The target is a bacterial plasmid stabilization protein.

Target sequence: MPKLIPSKKFLEDIEKVRSNVVLRKNIAKTLNQLETNPLHPGLHLERIVNDPTAWSVRIDRRYRLSFDPCKLLPAGNPDWSDTIFLLRVLDHDDLYKNPR

Starting nanobody, numbered sequentially: QVQLVESGGGVVQPGRSLRLSCAASGFGYMGFVTGWYRQAPGKQRELVASIDILTDTTNYADSVKGRFTISRDNSKNTMYLQMNSLKPEDTAVYYCATTTYVWSSRPSYWGQGTQVTVSS

A model of the two together, with the target as the first chain:
Amino acid sequence: MPKLIPSKKFLEDIEKVRSNVVLRKNIAKTLNQLETNPLHPGLHLERIVNDPTAWSVRIDRRYRLSFDPCKLLPAGNPDWSDTIFLLRVLDHDDLYKNPR
Amino acid sequence: QVQLVESGGGVVQPGRSLRLSCAASGFGYMGFVTGWYRQAPGKQRELVASIDILTDTTNYADSVKGRFTISRDNSKNTMYLQMNSLKPEDTAVYYCATTTYVWSSRPSYWGQGTQVTVSS
Repeated sequence: MPKLIPSKKFLEDIEKVRSNVVLRKNIAKTLNQLETNPLHPGLHLERIVNDPTAWSVRIDRRYRLSFDPCKLLPAGNPDWSDTIFLLRVLDHDDLYKNPR
Repeated sequence: QVQLVESGGGVVQPGRSLRLSCAASGFGYMGFVTGWYRQAPGKQRELVASIDILTDTTNYADSVKGRFTISRDNSKNTMYLQMNSLKPEDTAVYYCATTTYVWSSRPSYWGQGTQVTVSS
């Protein structure tokens, strides 16, 4: 089960959506799913191709969450049981432009 | 790992106020649930106040409701406890703490503590 460590920008992104109760609940649900099983199909886990290491998961129709896996297995795939560094919560288009 | 350092403790007369600060450093930031705990001599450590930034909720021990206010400034990676109308019963070592798991309510990291003494 991965540790989820938030970045400064992640916390700032959360603060920007503070008044959106539905989104905050969905973020919490997504983080719980990510802690439980990063490969859960409902997360829609995908690689962010224009970033060296970042991945994204789906929060809802509009919003995405990016993160950086802290450890790679020898084959180059992330060690999903190790620390996950949370990067951003942004709408889809903004996230892929600014995944960090 | 996160390192937590408390400050703002001291000796004050009953009825006075203190503001405790908890600064986080190291890699990453405070987790999503952070709180203040206290331990008086001969007693178990007890939760005083907590804040969950994902659900925007705060919790307080009954003994401090209306007198203490927890707050958090994520831009400074700092948490605060404003303690008003202090009583001798509030005398304790105060610890800040944070979790590293979203679903866990048990703290993973603790500060070293700061002494608060309320006496005439």

Every structure and every effect on binding described here comes from computation rather than experiment.

Does p.Thr100Trp + p.Val102Asn reduce predicted binding? In the binder's CDR3, Thr100 grazes the target, while Val102 rests against target Leu31 and Glu35. Yes, computed binding falls, and the start remains the incumbent. The variant cannot be placed reliably, so contacts offer no explanation.

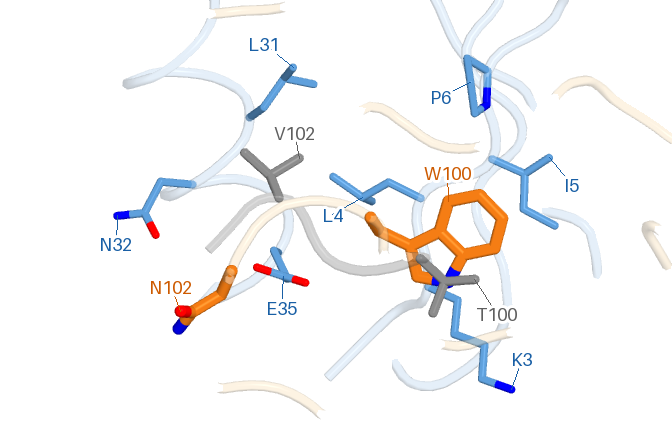
p.Thr100Trp + p.Val102Asn near target Lys3, Leu31 and Glu35, with old side chains gray, new ones orange and target residues blue. Only one of the repeated predictions is pictured each time, with dashes for its possible hydrogen bonds; the text goes by what most predictions agree on, which may be fewer bonds.

Which is predicted to bind more strongly, p.Thr55Glu + p.Trp103Arg or the incumbent? Thr55 in CDR2 brushes target Arg24; Trp103 in CDR3 touches target Met1 and hydrogen-bonds to Glu35. The variant is computed to be far stronger and becomes the incumbent. Arg103 forms a salt bridge with target Glu35 and a hydrogen bond with Thr36, while Glu55 gains a backbone hydrogen bond to target Arg24. Better charge matching probably helps, though neither mutation is tested alone.

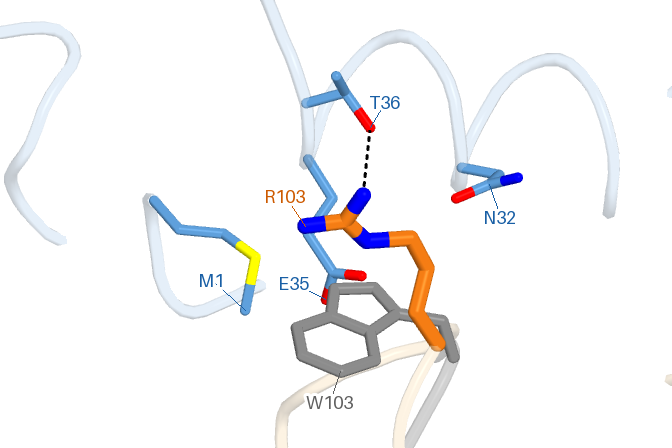
p.Trp103Arg beside target Met1, Asn32, Glu35 and Thr36.

Should p.Leu54Glu go into affinity maturation? Leu54 in CDR2 lies against target Leu31 and makes a backbone hydrogen bond to Arg24. No, it is predicted to undermine binding severely. No dependable pose emerges, but a charge plausibly suits this greasy helical patch poorly.

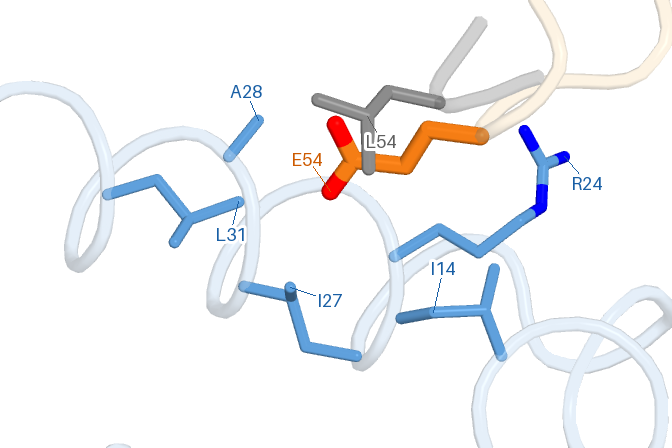
p.Leu54Glu laid onto the earlier design's pose, near target Arg24, Ile27 and Leu31.

Is modelled binding tighter, looser or the same with p.Asp56Tyr + p.Thr100Gln? Asp56 in CDR2 forms a salt bridge with target Arg18; binder Thr100 now touches target Lys3 and pairs backbones with Leu4. Looser, by prediction. Tyr56 hydrogen-bonds to target Glu15 but gives up the salt bridge, Gln100 makes little contact, and binder Phe27 loses its packing. Any of these losses could matter.

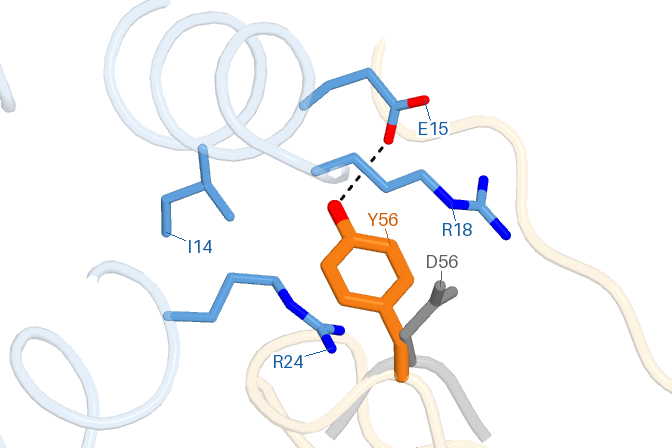
p.Asp56Tyr among target Glu15, Arg18 and Arg24.

Is p.Leu54Tyr, which replaces the binder's leucine against target Leu31, worse than the incumbent? Yes, predicted binding is far worse. The pose is uncertain, though the aromatic ring may be too bulky here.

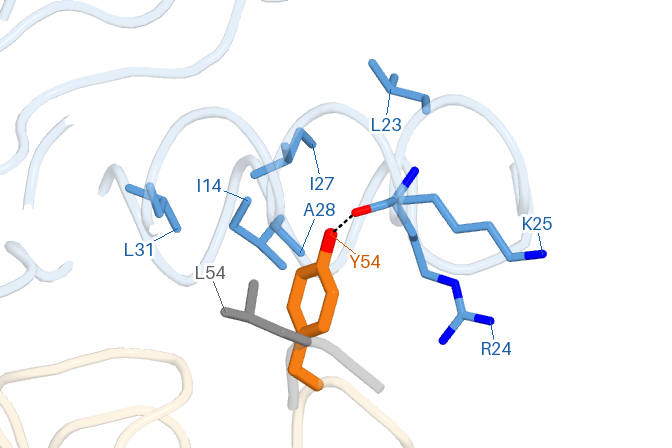
p.Leu54Tyr near target Arg24, Ala28 and Leu31.

What verdict would you give p.Glu55Ser + p.Thr100Ile? The old residues make backbone hydrogen bonds to target Arg24 and Leu4, respectively. Unfavourable: computed binding goes down. Ser55 keeps its bond, but Ile100 does not, and the binder's CDR1 sheds contacts with target Ile5, Pro6 and Cys70. A disturbed fit along the target's strand is a likely cause.

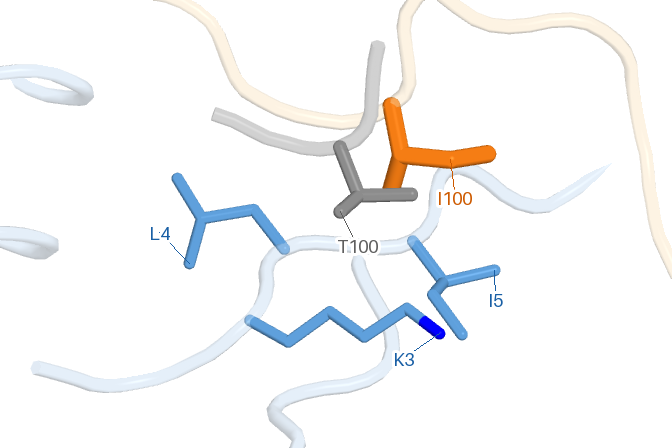
p.Thr100Ile alongside target Lys3, Leu4 and Ile5.

Does p.Gly28Asp + p.Arg103His reduce computed binding? Gly28 in CDR1 skims target Ile5, Pro6 and Phe85, while binder Arg103 pairs with target Glu35. Yes, predicted binding drops sharply. His103 hydrogen-bonds to target Asn32 but lacks the salt bridge, Asp28 only grazes target Lys8, and binder Tyr29 loses its backbone bond to target Pro6. Both loops may contribute.

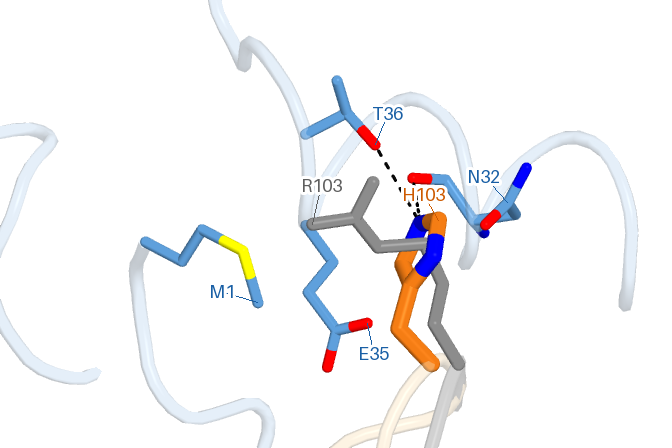
p.Arg103His beside target Asn32, Glu35 and Thr36.

Which has the higher predicted affinity, p.Met30Ile + p.Arg103Asp or the incumbent? Met30 in CDR1 lightly touches target Pro6 and Leu11; binder Arg103 engages target Asn32, Glu35 and Thr36. The incumbent is expected to be stronger. Ile30 stays peripheral, while Asp103 hardly reaches target Glu35, plausibly because like charges repel.

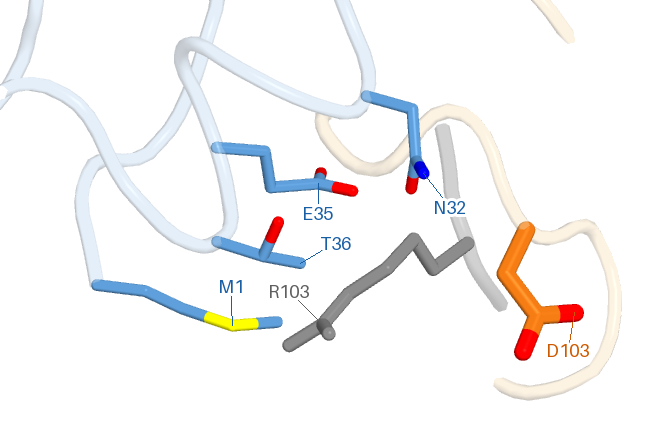
p.Arg103Asp near target Asn32, Glu35 and Thr36.

Should p.Phe27Tyr + p.Leu54Pro go into affinity maturation? Phe27 in CDR1 nestles against target Ile5, Cys70 and Phe85, and binder Leu54 against target Leu31. No, expected binding is much weaker. Proline might distort CDR2, but the pose is unreliable and the two effects cannot be separated.

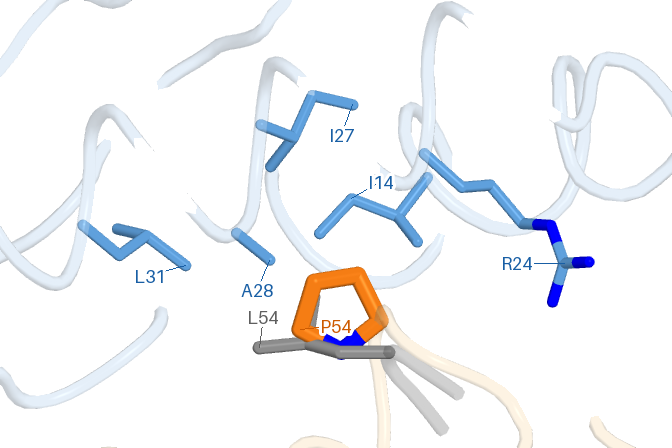
p.Leu54Pro near target Arg24, Ile27 and Leu31.

Is the predicted grip tighter, looser or the same with p.Gly28Ile + p.Tyr29Asp? Binder Gly28 makes only glancing contact, while Tyr29 pairs backbones with target Pro6 and lies across Ser7, Lys8 and Leu11. Much looser, the prediction says. Ile28 reaches target Ile5 and Asp29 bonds to target Lys8's backbone, but the Pro6 pairing and binder Phe27's packing disappear. The new contacts apparently cannot repay those losses.

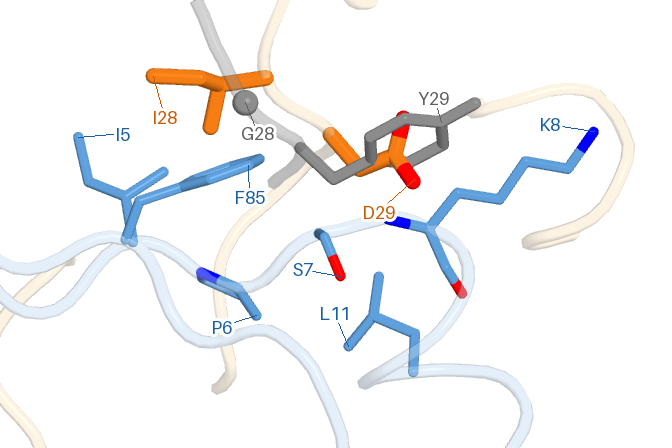
p.Gly28Ile + p.Tyr29Asp along target Ile5, Pro6, Lys8 and Leu11.

Is p.Gly28Val, which replaces the binder's glycine near target Ile5 and Pro6, worse than the incumbent? Yes, predicted binding is weaker. Val28 and binder Thr100 gain contact with target Ile5, but binder Phe27 loses it, and Tyr29's backbone pairing breaks. A side chain here probably pushes CDR1 out of position.

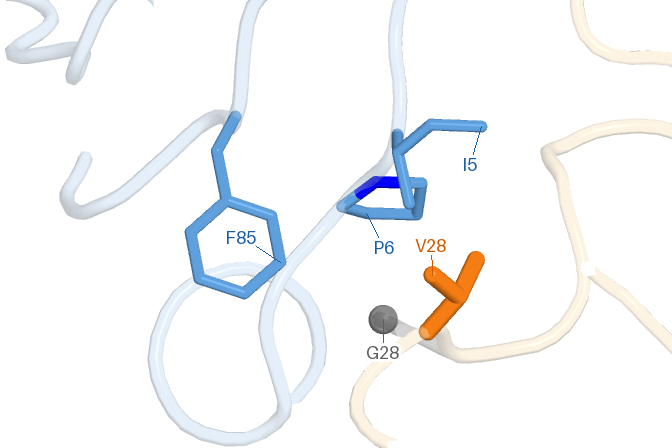
p.Gly28Val beside target Ile5, Pro6 and Phe85.

What verdict would you give p.Leu54Arg + p.Tyr101Phe? Binder Leu54 meets target Leu31, and Tyr101 in CDR3 leans on target Met1, Lys3 and Glu35. Strongly unfavourable: computed binding plunges. There is no trustworthy pose, although the earlier single mutations make losing Leu54 the main suspect.

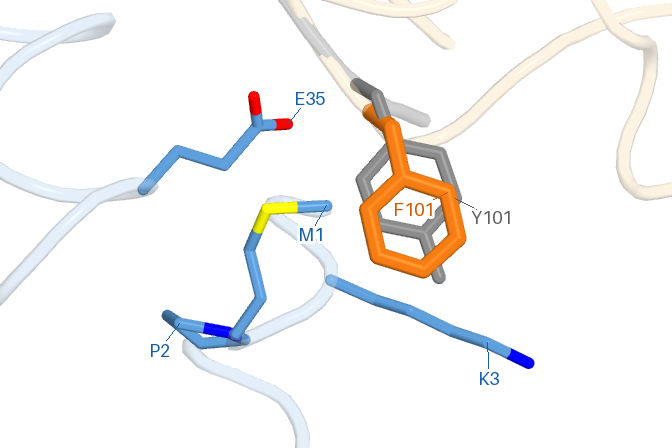
p.Tyr101Phe near target Met1, Lys3 and Glu35.

Does p.Tyr29Ser reduce modelled binding? It removes the CDR1 ring that lies over target Pro6, Ser7, Lys8 and Leu11. No, predicted binding increases, making this the incumbent. Ser29 keeps the backbone pairing and adds hydrogen bonds to the backbones of target Pro6 and Lys8. Its short side chain seems to put a hydroxyl close to the target's main chain, where tyrosine's is held too far out.

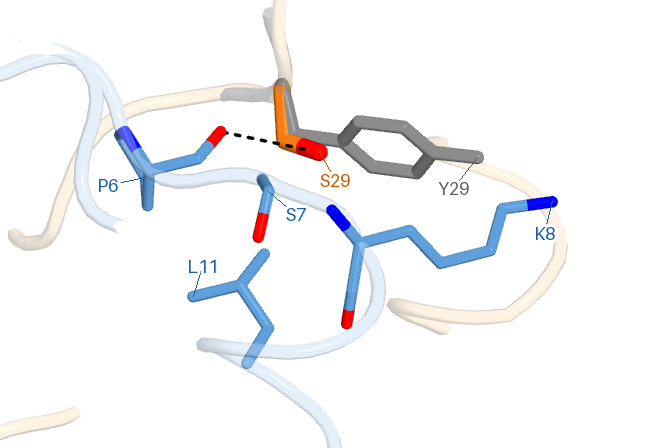
p.Tyr29Ser alongside target Pro6, Ser7, Lys8 and Leu11.

Which is expected to bind more strongly, p.Leu54Gln or the incumbent, whose leucine touches target Ala28 and Leu31? The incumbent, by a wide predicted margin. Gln54 keeps the backbone bond to target Arg24 but loses the packing, and binder Ser29 sheds contacts too. Leucine's nonpolar shape appears to be what counts.

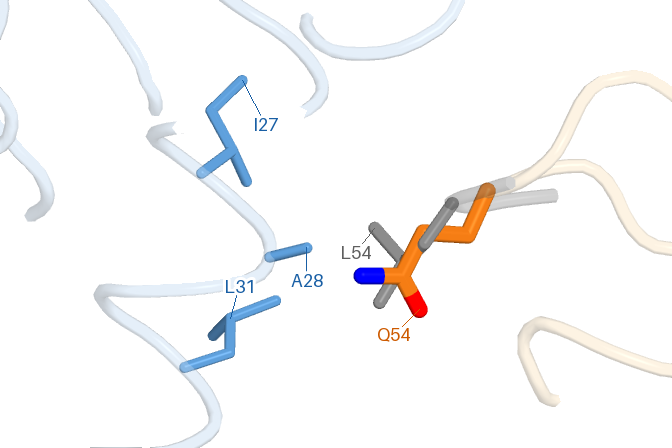
p.Leu54Gln beside target Ile27, Ala28 and Leu31.

Should p.Tyr101Ser + p.Arg103Thr go into affinity maturation? Binder Tyr101 covers the target's N-terminus and Glu35; binder Arg103 touches target Asn32 and Glu35, though without a salt bridge in this incumbent. Yes, the pair is predicted to boost binding and is carried forward. Both new residues hydrogen-bond to target Glu35, and binder Val102 gains contact with target Leu4. Small hydroxyl side chains may let CDR3 settle closer, but their individual shares are unknown.

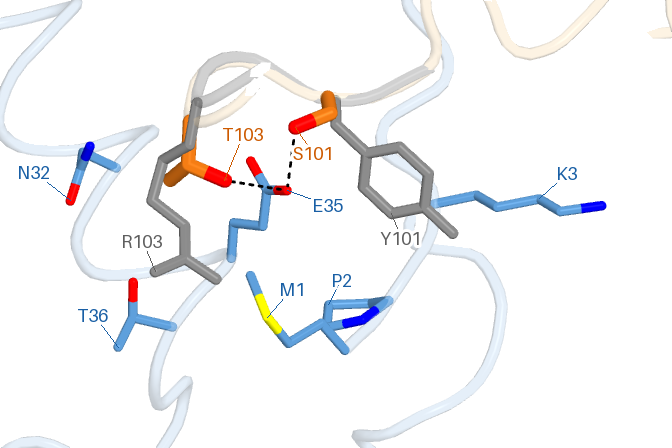
p.Tyr101Ser + p.Arg103Thr near target Met1, Lys3, Asn32 and Glu35.

Is predicted binding tighter, looser or the same with p.Gly28Glu + p.Asp56Trp? Binder Gly28 skims target Ile5, Pro6 and Phe85, and binder Asp56 pairs with target Arg18. Far looser, as computed. Trp56 spreads over target Glu15, Arg18 and Arg24 without a salt bridge, while Glu28 scarcely engages. Binder Ser29 and Leu54 both lose backbone bonds, suggesting that both loops are unseated.

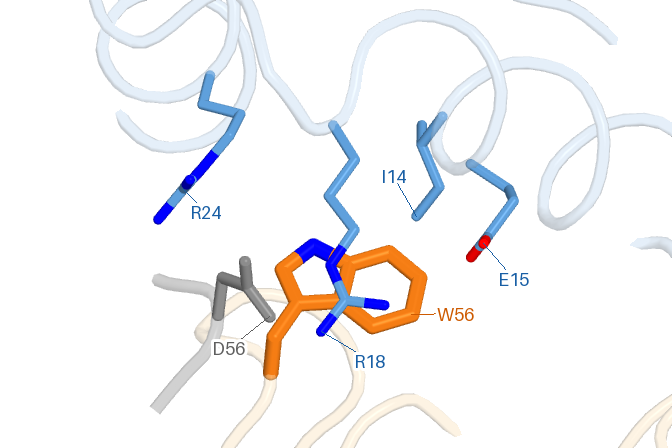
p.Asp56Trp among target Glu15, Arg18 and Arg24.

The highest-ranked design carries p.Tyr29Ser + p.Thr55Glu + p.Tyr101Ser + p.Trp103Thr relative to the start. It is predicted to bind far better, with a confidently modelled interface.

Final sequence: QVQLVESGGGVVQPGRSLRLSCAASGFGSMGFVTGWYRQAPGKQRELVASIDILEDTTNYADSVKGRFTISRDNSKNTMYLQMNSLKPEDTAVYYCATTTSVTSSRPSYWGQGTQVTVSS

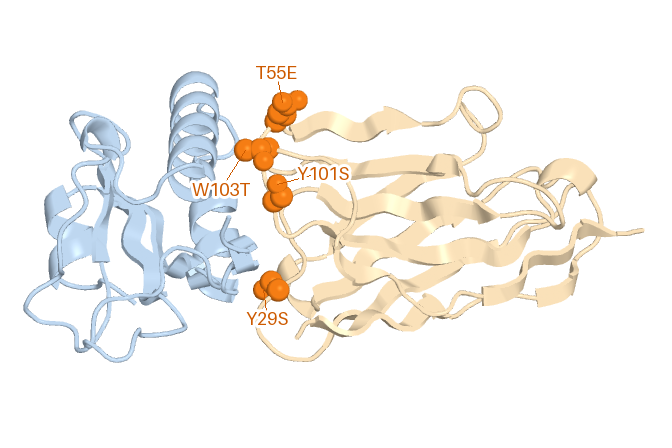
The whole final complex, with the target pale blue, the binder pale orange and side chains that differ from the start as orange spheres.

The predictions favor a binder that combines hydrophobic anchors with short polar side chains. In CDR1, that means Phe27 against target Ile5, Cys70 and Phe85, glycine at binder position 28, and a serine at 29 bonding to the target's backbone. Binder Phe32, never varied, sits against target Pro6, Phe10, Leu31 and Leu86.

In CDR2, they favor Leu54 against target Leu31 and an acidic residue at binder position 56 facing target Arg18. In CDR3, they favor Thr100 pairing backbones with target Leu4, nonpolar Val102 against target Leu4 and Leu31, and small hydrogen-bond donors at binder positions 101 and 103 around target Glu35.

Above all, the predictions argue against charged, polar or aromatic replacements for binder Leu54, and against adding a side chain at 28. On the less direct evidence of paired mutations, they also discourage proline at 54, aromatics at 56, larger residues at 100, and histidine or aspartate at 103.